# Tuning an antibody against the helical face of an AsnC/Lrp domain

The surface covered by this antibody Fv consists of one helix, the loops at either end of it, and a neighboring patch where a second helix ends. It belongs to an AsnC/Lrp ligand binding domain-containing protein, a transcription regulator from the TACK group.

Target sequence: MKAFVEIKIEAGANIERIIQLLRSTEGVKEAFAVTGHTDIIASVEASDLKGIADVVTQKIHAIKGIDNTETMVCVED

Starting antibody: VH: QVQLQQSGAELMKPGASVKISCKATGYTFTDHFMAWVKQRPGHGLEWIGEIYPKSGSTNYNEKFKGKATFTADTSSNTAYMQLSSLTSEDSAVYYCARGASRNLAMDYWGQGTTLTVSS VL: DIQMTQTTSSLSASLGDRVTISCRASQDIPSALNWYQQKPDGTVKLLIYYAKKLASGVPSRFSGSGSGTDYSLTISNLEQEDIATYFCQQNLAIPDTFGGGTKLEIK

Predicted structure:
Amino acid sequence: MKAFVEIKIEAGANIERIIQLLRSTEGVKEAFAVTGHTDIIASVEASDLKGIADVVTQKIHAIKGIDNTETMVCVED
Amino acid sequence: QVQLQQSGAELMKPGASVKISCKATGYTFTDHFMAWVKQRPGHGLEWIGEIYPKSGSTNYNEKFKGKATFTADTSSNTAYMQLSSLTSEDSAVYYCARGASRNLAMDYWGQGTTLTVSS
Amino acid sequence: DIQMTQTTSSLSASLGDRVTISCRASQDIPSALNWYQQKPDGTVKLLIYYAKKLASGVPSRFSGSGSGTDYSLTISNLEQEDIATYFCQQNLAIPDTFGGGTKLEIK
């Protein structure tokens, strides 16, 4: 199961460090700084929807400097 | 092969400033952060901070703000740490260490630079 | 700041032994934990990153375990070259912090 996570970071947070922490996080496959309404797009993989939610709530949100996230679960492969 | 070559040992007087260099070879300097670590005898390791050479962005341990200043010269692939207003508490071995490309682990370390501050 | 504690400051073991070095964080650090080896000559090497992942070129007799606040480094089948001080480090939050180190001696 695959999802994309839009990540906004807190003002003054170091985006380069947050991207490296995301890339080292189990379940996170990719993370990129992006232009537009959000700061980072990450890809997340897990076996089921609960696994996706656990990566986001327990691992991604543990990273200092993350303001909020929005998770978009892929509806197809 | 990745190598970080630090400048040599320094003997300094209190109140002076010193600049320690860390020359990187064997990889793309701008693709990896450079961290600086302090080790006093018997005190273990203390993270001073890091620099991202591509952007020049830095993160400092609050304990070292005003003490340490990082710069990076991408034309010479060299990171620098300046320590100001030296005291005996600054006597230590200082390491530079490269960040891995996909995590914040420090995968290659310099040989260390011994700083002695004495009156 | 996140405090990292290695309660064992020195450890003595025999060649071929299995040893476990403990590291505890003052708060949850969801596997944002690395292990380093510092040889007596001062050279430092990454052993384990993200709590369990083996760094390139590191022998498989090294392994990491743990989660949350409690982490361990295990060295199986101790060799003479394993004489070193071992440090844990968290990299979840600035400032990064190290444990006090565990010195391993071979008797």

All structures and binding effects described here are computed by modelling, and none is measured. Antibody residues carry HC (heavy chain) or LC (light chain), and residues without a prefix belong to the target. Numbering runs sequentially along each chain.

At the start, the target's Arg17 forms salt bridges with HC Glu50 and LC Asp96. CDR-H2 meets Asn14 and Glu16, CDR-H3 lies along the helix, and the LC reaches Ser24 through Glu26, as well as Ala62 and Ile63. Each variant makes one swap in the running best and is compared with it.

## Along the main helix

The first variant changes HC Leu104 to Ser in CDR-H3, where the leucine rests against Arg17, Gln20 and Leu21. Predicted affinity is essentially unchanged, and the starting design remains the running best. The serine only grazes Gln20, Leu21 and Ser24, and LC Tyr50 loses its hydrogen bond to the Glu26 backbone. A small neutral residue seems tolerable here, though the contacts do not show why these losses cost so little.

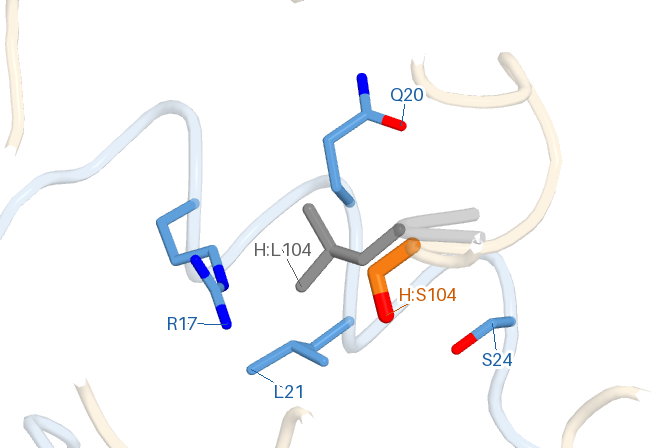
HC Leu104 to Ser, with the old side chain in gray, the new one in orange, and the target's Arg17, Gln20, Leu21 and Ser24 in blue. Here and below, any dashes link polar atoms that lie close in one sampled model; a bond that most other predictions lack is treated as absent in the text.

In CDR-H2, HC Asn59 lies against Asn14. Swapping HC Asn59 to Gln leaves predicted affinity about level, so the swap is not kept. Glutamine makes the same contact, probably because it offers the same amide on a slightly longer arm.

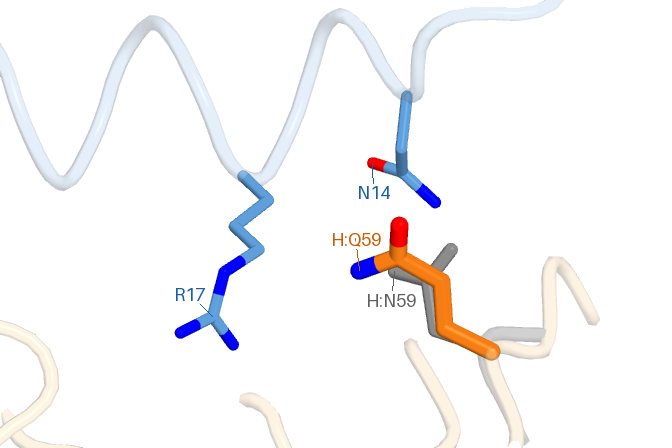
HC Asn59 to Gln, shown with the target's Asn14 and Arg17.

Next comes LC Ala32 to Phe, at a CDR-L1 position with no consistent target contact. The swap is computed to be favorable and enters the running best. The ring settles against Leu21 and Ile63, while HC Arg102 ends up near the similarly charged Arg23. The gain likely comes from covering hydrophobic side chains that alanine is too short to reach.

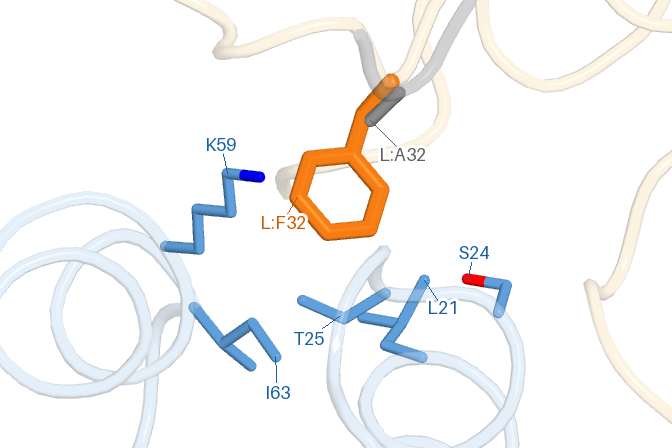
LC Ala32 to Phe, shown with the target's Leu21, Ser24, Thr25, Lys59 and Ile63.

HC Asn103 in CDR-H3 now only brushes Gln20 and Ser24. With HC Asn103 to Ser, predicted affinity increases, and this variant becomes the running best. The backbones of HC Ser103 and HC Ala100 both hydrogen-bond to Gln20, and LC Lys53 bonds to the Ser24 backbone. The close approach of like charges between HC Arg102 and Arg23 disappears, as does packing of HC Phe33 on Glu16 and Arg17. The smaller side chain may let the loop fit more snugly around Gln20.

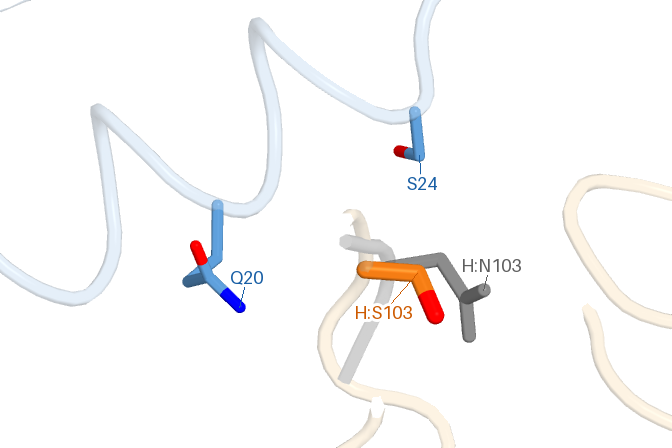
HC Asn103 to Ser, shown with the target's Gln20 and Ser24.

## The third loop of each chain

LC Pro95 to Thr alters a CDR-L3 residue that has no lasting contact with the target. Predicted affinity is lower, so the proline stays. Threonine just reaches Arg17, and the LC Ala93 backbone gains a hydrogen bond to that residue. However, LC Ile94 no longer packs on Arg17, and LC Lys53 loses its bond to Ser24. Proline restricts the backbone and may hold its neighbors in place.

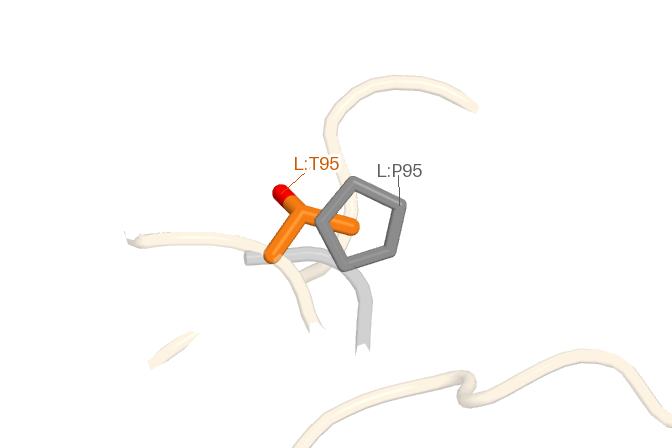
LC Pro95 to Thr, with no target residue near enough to be drawn.

HC Arg102 in CDR-H3 packs against Arg23 and hydrogen-bonds to the backbones of Arg23, Val28 and Lys29, while its own backbone bonds to that of Ser24. Changing HC Arg102 to Thr is computed to be unfavorable and is dropped. Of those contacts, only the Ser24 bond survives. HC Tyr52 gains packing on Arg17, and LC Lys53 loses its bond to Ser24. Threonine is presumably too short to reach the groups that arginine engages.

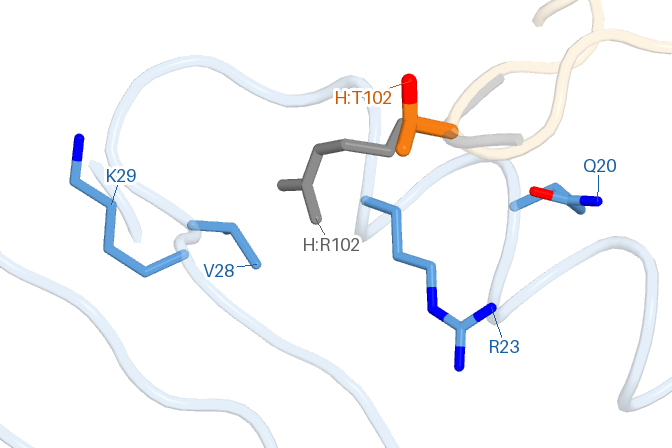
HC Arg102 to Thr, shown with the target's Gln20, Arg23, Val28 and Lys29.

HC Arg102 to Tyr tests a larger replacement against the same set of contacts. Predicted affinity decreases, and the arginine is retained. Again only the backbone bond to Ser24 remains, although HC Ser103 gains packing on Ser24. Together, the two variants suggest that bulk is not enough: arginine's guanidinium group can donate hydrogen bonds to several backbone carbonyls at once.

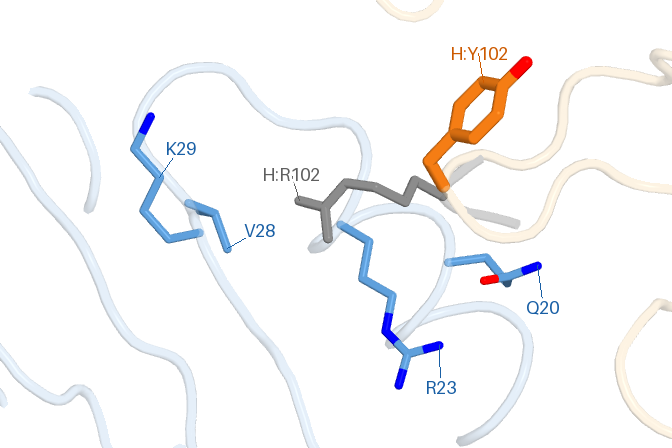
HC Arg102 to Tyr, shown with the target's Gln20, Arg23, Val28 and Lys29.

In CDR-L3, LC Asn91 bonds through its backbone to Arg17. The variant with LC Asn91 to Arg has lower predicted affinity and is set aside. The bond persists, but a positive charge now sits beside Arg17. HC Ala100 loses its bond to Gln20 and HC Arg102 lets go of Arg23, while HC Tyr52 gains packing on Arg17. Repulsion and crowding could both be disturbing the fit.

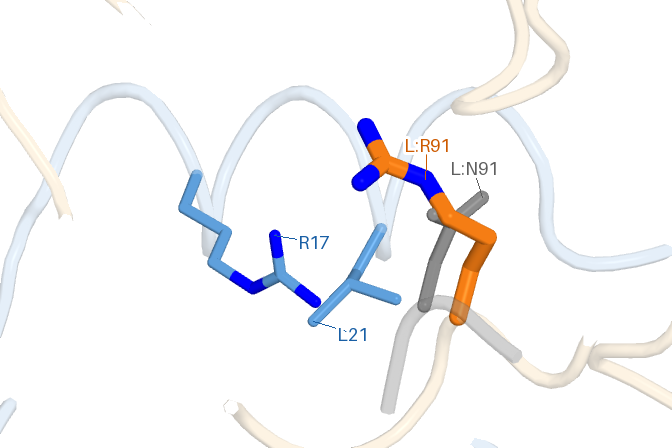
LC Asn91 to Arg, shown with the target's Arg17 and Leu21.

## The rim of the interface

LC Gln27 to Asn shortens a CDR-L1 side chain that makes only glancing contact with Lys64. The swap is computed to be roughly neutral, and the running best stands. Asparagine has no stable target contact, which suggests that the original touch contributes little.

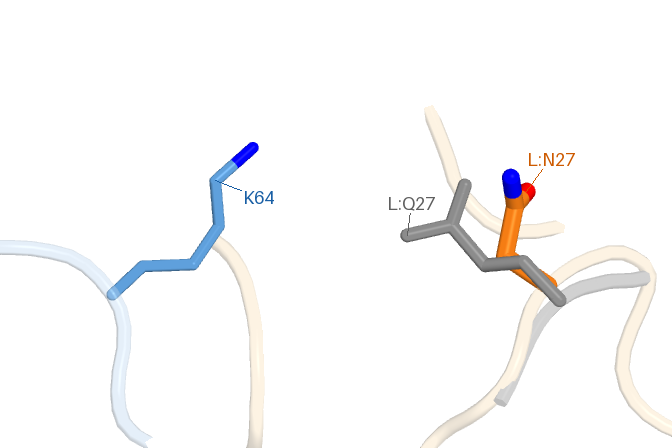
LC Gln27 to Asn, shown with the target's Lys64.

HC Ser55 in CDR-H2 hydrogen-bonds to Glu16. After HC Ser55 to Thr, predicted affinity decreases, so serine stays. Threonine loses touch with the target, and although HC Phe33 regains packing on Glu16 and Arg17, CDR-H3 gives up bonds to Gln20 and Lys29. The hydroxyl is still there, but the added methyl group may keep it from pointing at Glu16.

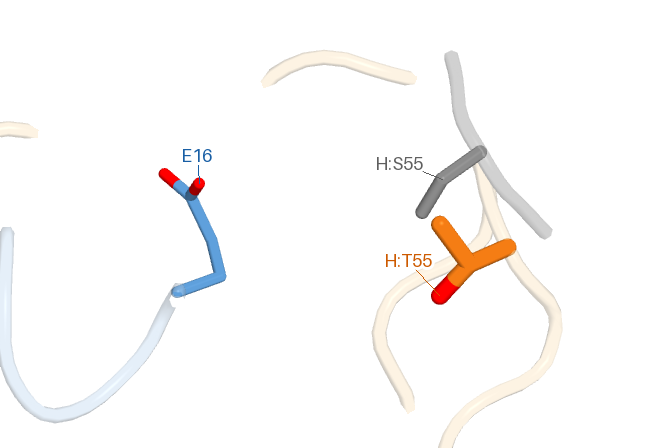
HC Ser55 to Thr, shown with the target's Glu16.

LC Lys53 to Asp reverses the charge of a CDR-L2 residue that bonds to the Ser24 backbone and forms a salt bridge with Glu26. This is computed to be unfavorable and is not carried forward. Aspartate makes neither contact, though LC Lys52 takes over the salt bridge. A short acidic side chain cannot donate a bond to a backbone carbonyl, and Glu26 probably repels it.

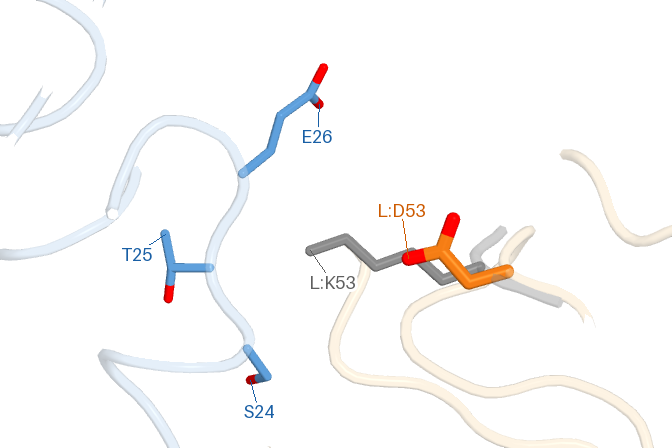
LC Lys53 to Asp, shown with the target's Ser24, Thr25 and Glu26.

## Around Arg17, Gln20 and Lys64

HC Leu104 to Asp returns to the leucine lying on Arg17, Gln20 and Leu21. Predicted affinity is far lower, and the leucine is kept. The antibody adopts a different pose, in which the aspartate touches Asn14 and forms a salt bridge with Arg17. Since serine is tolerated in the earlier variant, lost bulk alone is an unlikely cause. Burying a charge beside the hydrophobic Leu21 is the more plausible problem.

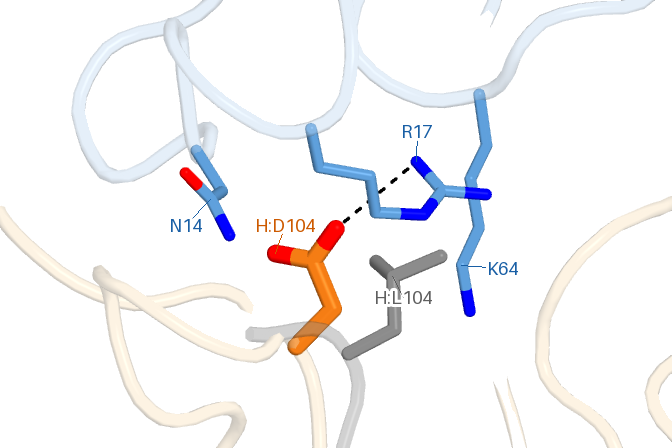
HC Leu104 to Asp, with the old binder laid onto the new pose and the target's Asn14, Arg17 and Lys64 drawn.

In the running best, LC Leu92 of CDR-L3 leans on Lys64. With LC Leu92 to Thr, predicted affinity is higher, and the swap is carried forward. Threonine also leans on Lys64, so the contacts do not explain the gain. A smaller, more polar residue may simply suit the surroundings of a lysine.

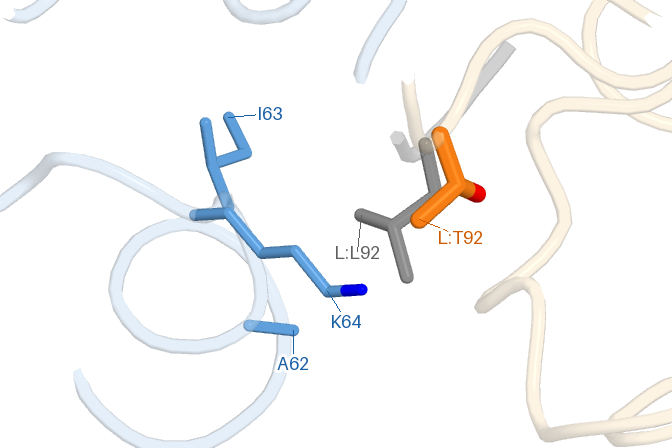
LC Leu92 to Thr, shown with the target's Ala62, Ile63 and Lys64.

Nearby, LC Ile94 packs against Arg17. Swapping LC Ile94 to Asp lowers predicted affinity, leaving the running best as it is. The aspartate forms no steady contact, and LC Asn91 loses its bond to Arg17. That arginine already has acidic partners in HC Glu50 and LC Asp96, so nonpolar packing seems more useful here than another negative charge.

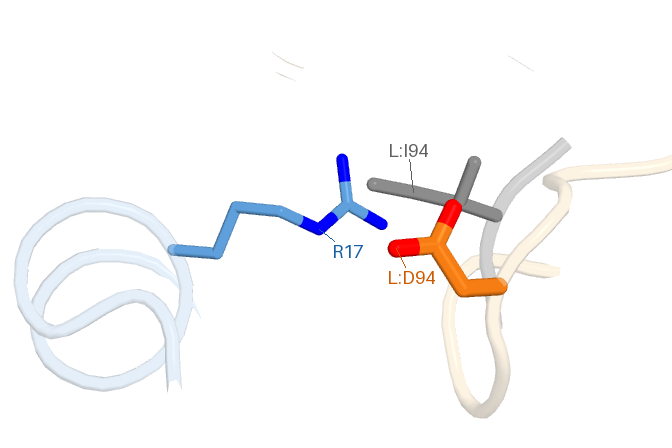
LC Ile94 to Asp, shown with the target's Arg17.

HC Ser101 to Leu changes a CDR-H3 residue whose backbone bonds to Gln20. The swap is computed to be unfavorable and is discarded. The bond remains, and LC Tyr50 even regains its bond to the Glu26 backbone, so the contacts offer no clear reason. Leucine may add hydrophobic bulk with nothing to pack against.

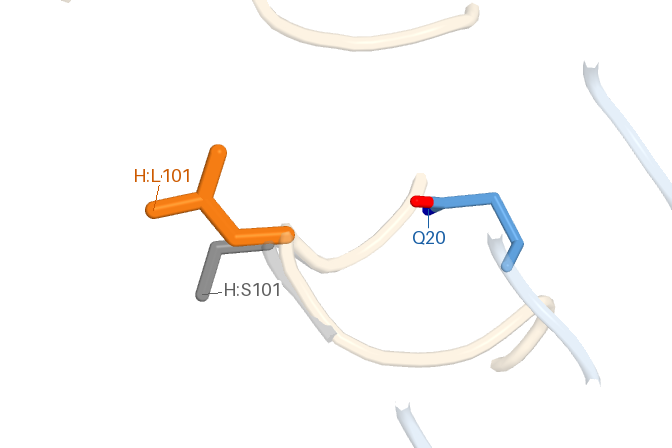
HC Ser101 to Leu, shown with the target's Gln20.

## The assembled interface

The overall best design carries LC Ala32 to Phe, HC Asn103 to Ser and LC Leu92 to Thr. Its predicted affinity is far higher than that of the starting antibody, and its interface is modelled with confidence.

Final antibody: VH: QVQLQQSGAELMKPGASVKISCKATGYTFTDHFMAWVKQRPGHGLEWIGEIYPKSGSTNYNEKFKGKATFTADTSSNTAYMQLSSLTSEDSAVYYCARGASRSLAMDYWGQGTTLTVSS VL: DIQMTQTTSSLSASLGDRVTISCRASQDIPSFLNWYQQKPDGTVKLLIYYAKKLASGVPSRFSGSGSGTDYSLTISNLEQEDIATYFCQQNTAIPDTFGGGTKLEIK

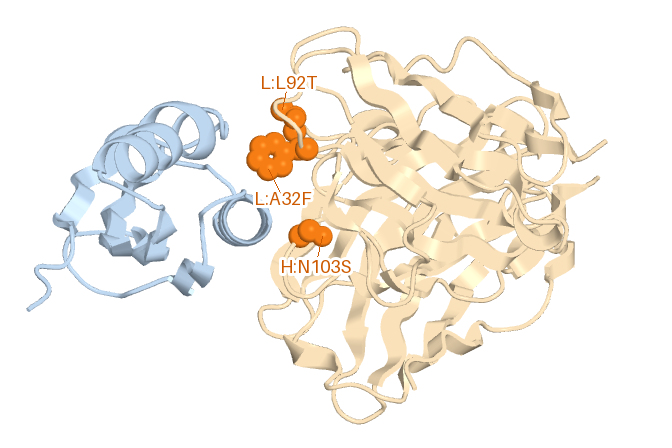
The whole final complex, with the target in pale blue, the antibody in pale orange, and side chains that differ from the start as orange spheres.

On this target, the predictions favor surrounding Arg17 with the acidic HC Glu50 and LC Asp96 and the nonpolar LC Ile94, with LC Pro95 kept in between. They favor an aromatic ring at LC position 32 to cover Leu21 and Ile63, and threonine at LC position 92 beside Lys64. Small serines are preferred at HC positions 101 and 103, where the backbone bonds to Gln20, and at HC position 55, facing Glu16. The long, basic HC Arg102 and LC Lys53 suit the backbone groups at and beyond the end of the helix.

The predictions disfavor a positive charge at LC position 91, replacing the serines at HC positions 55 and 101 with bulkier residues, and aspartate at LC positions 53 and 94. Above all, they argue against aspartate at HC position 104, where a neutral side chain is preferred over Leu21.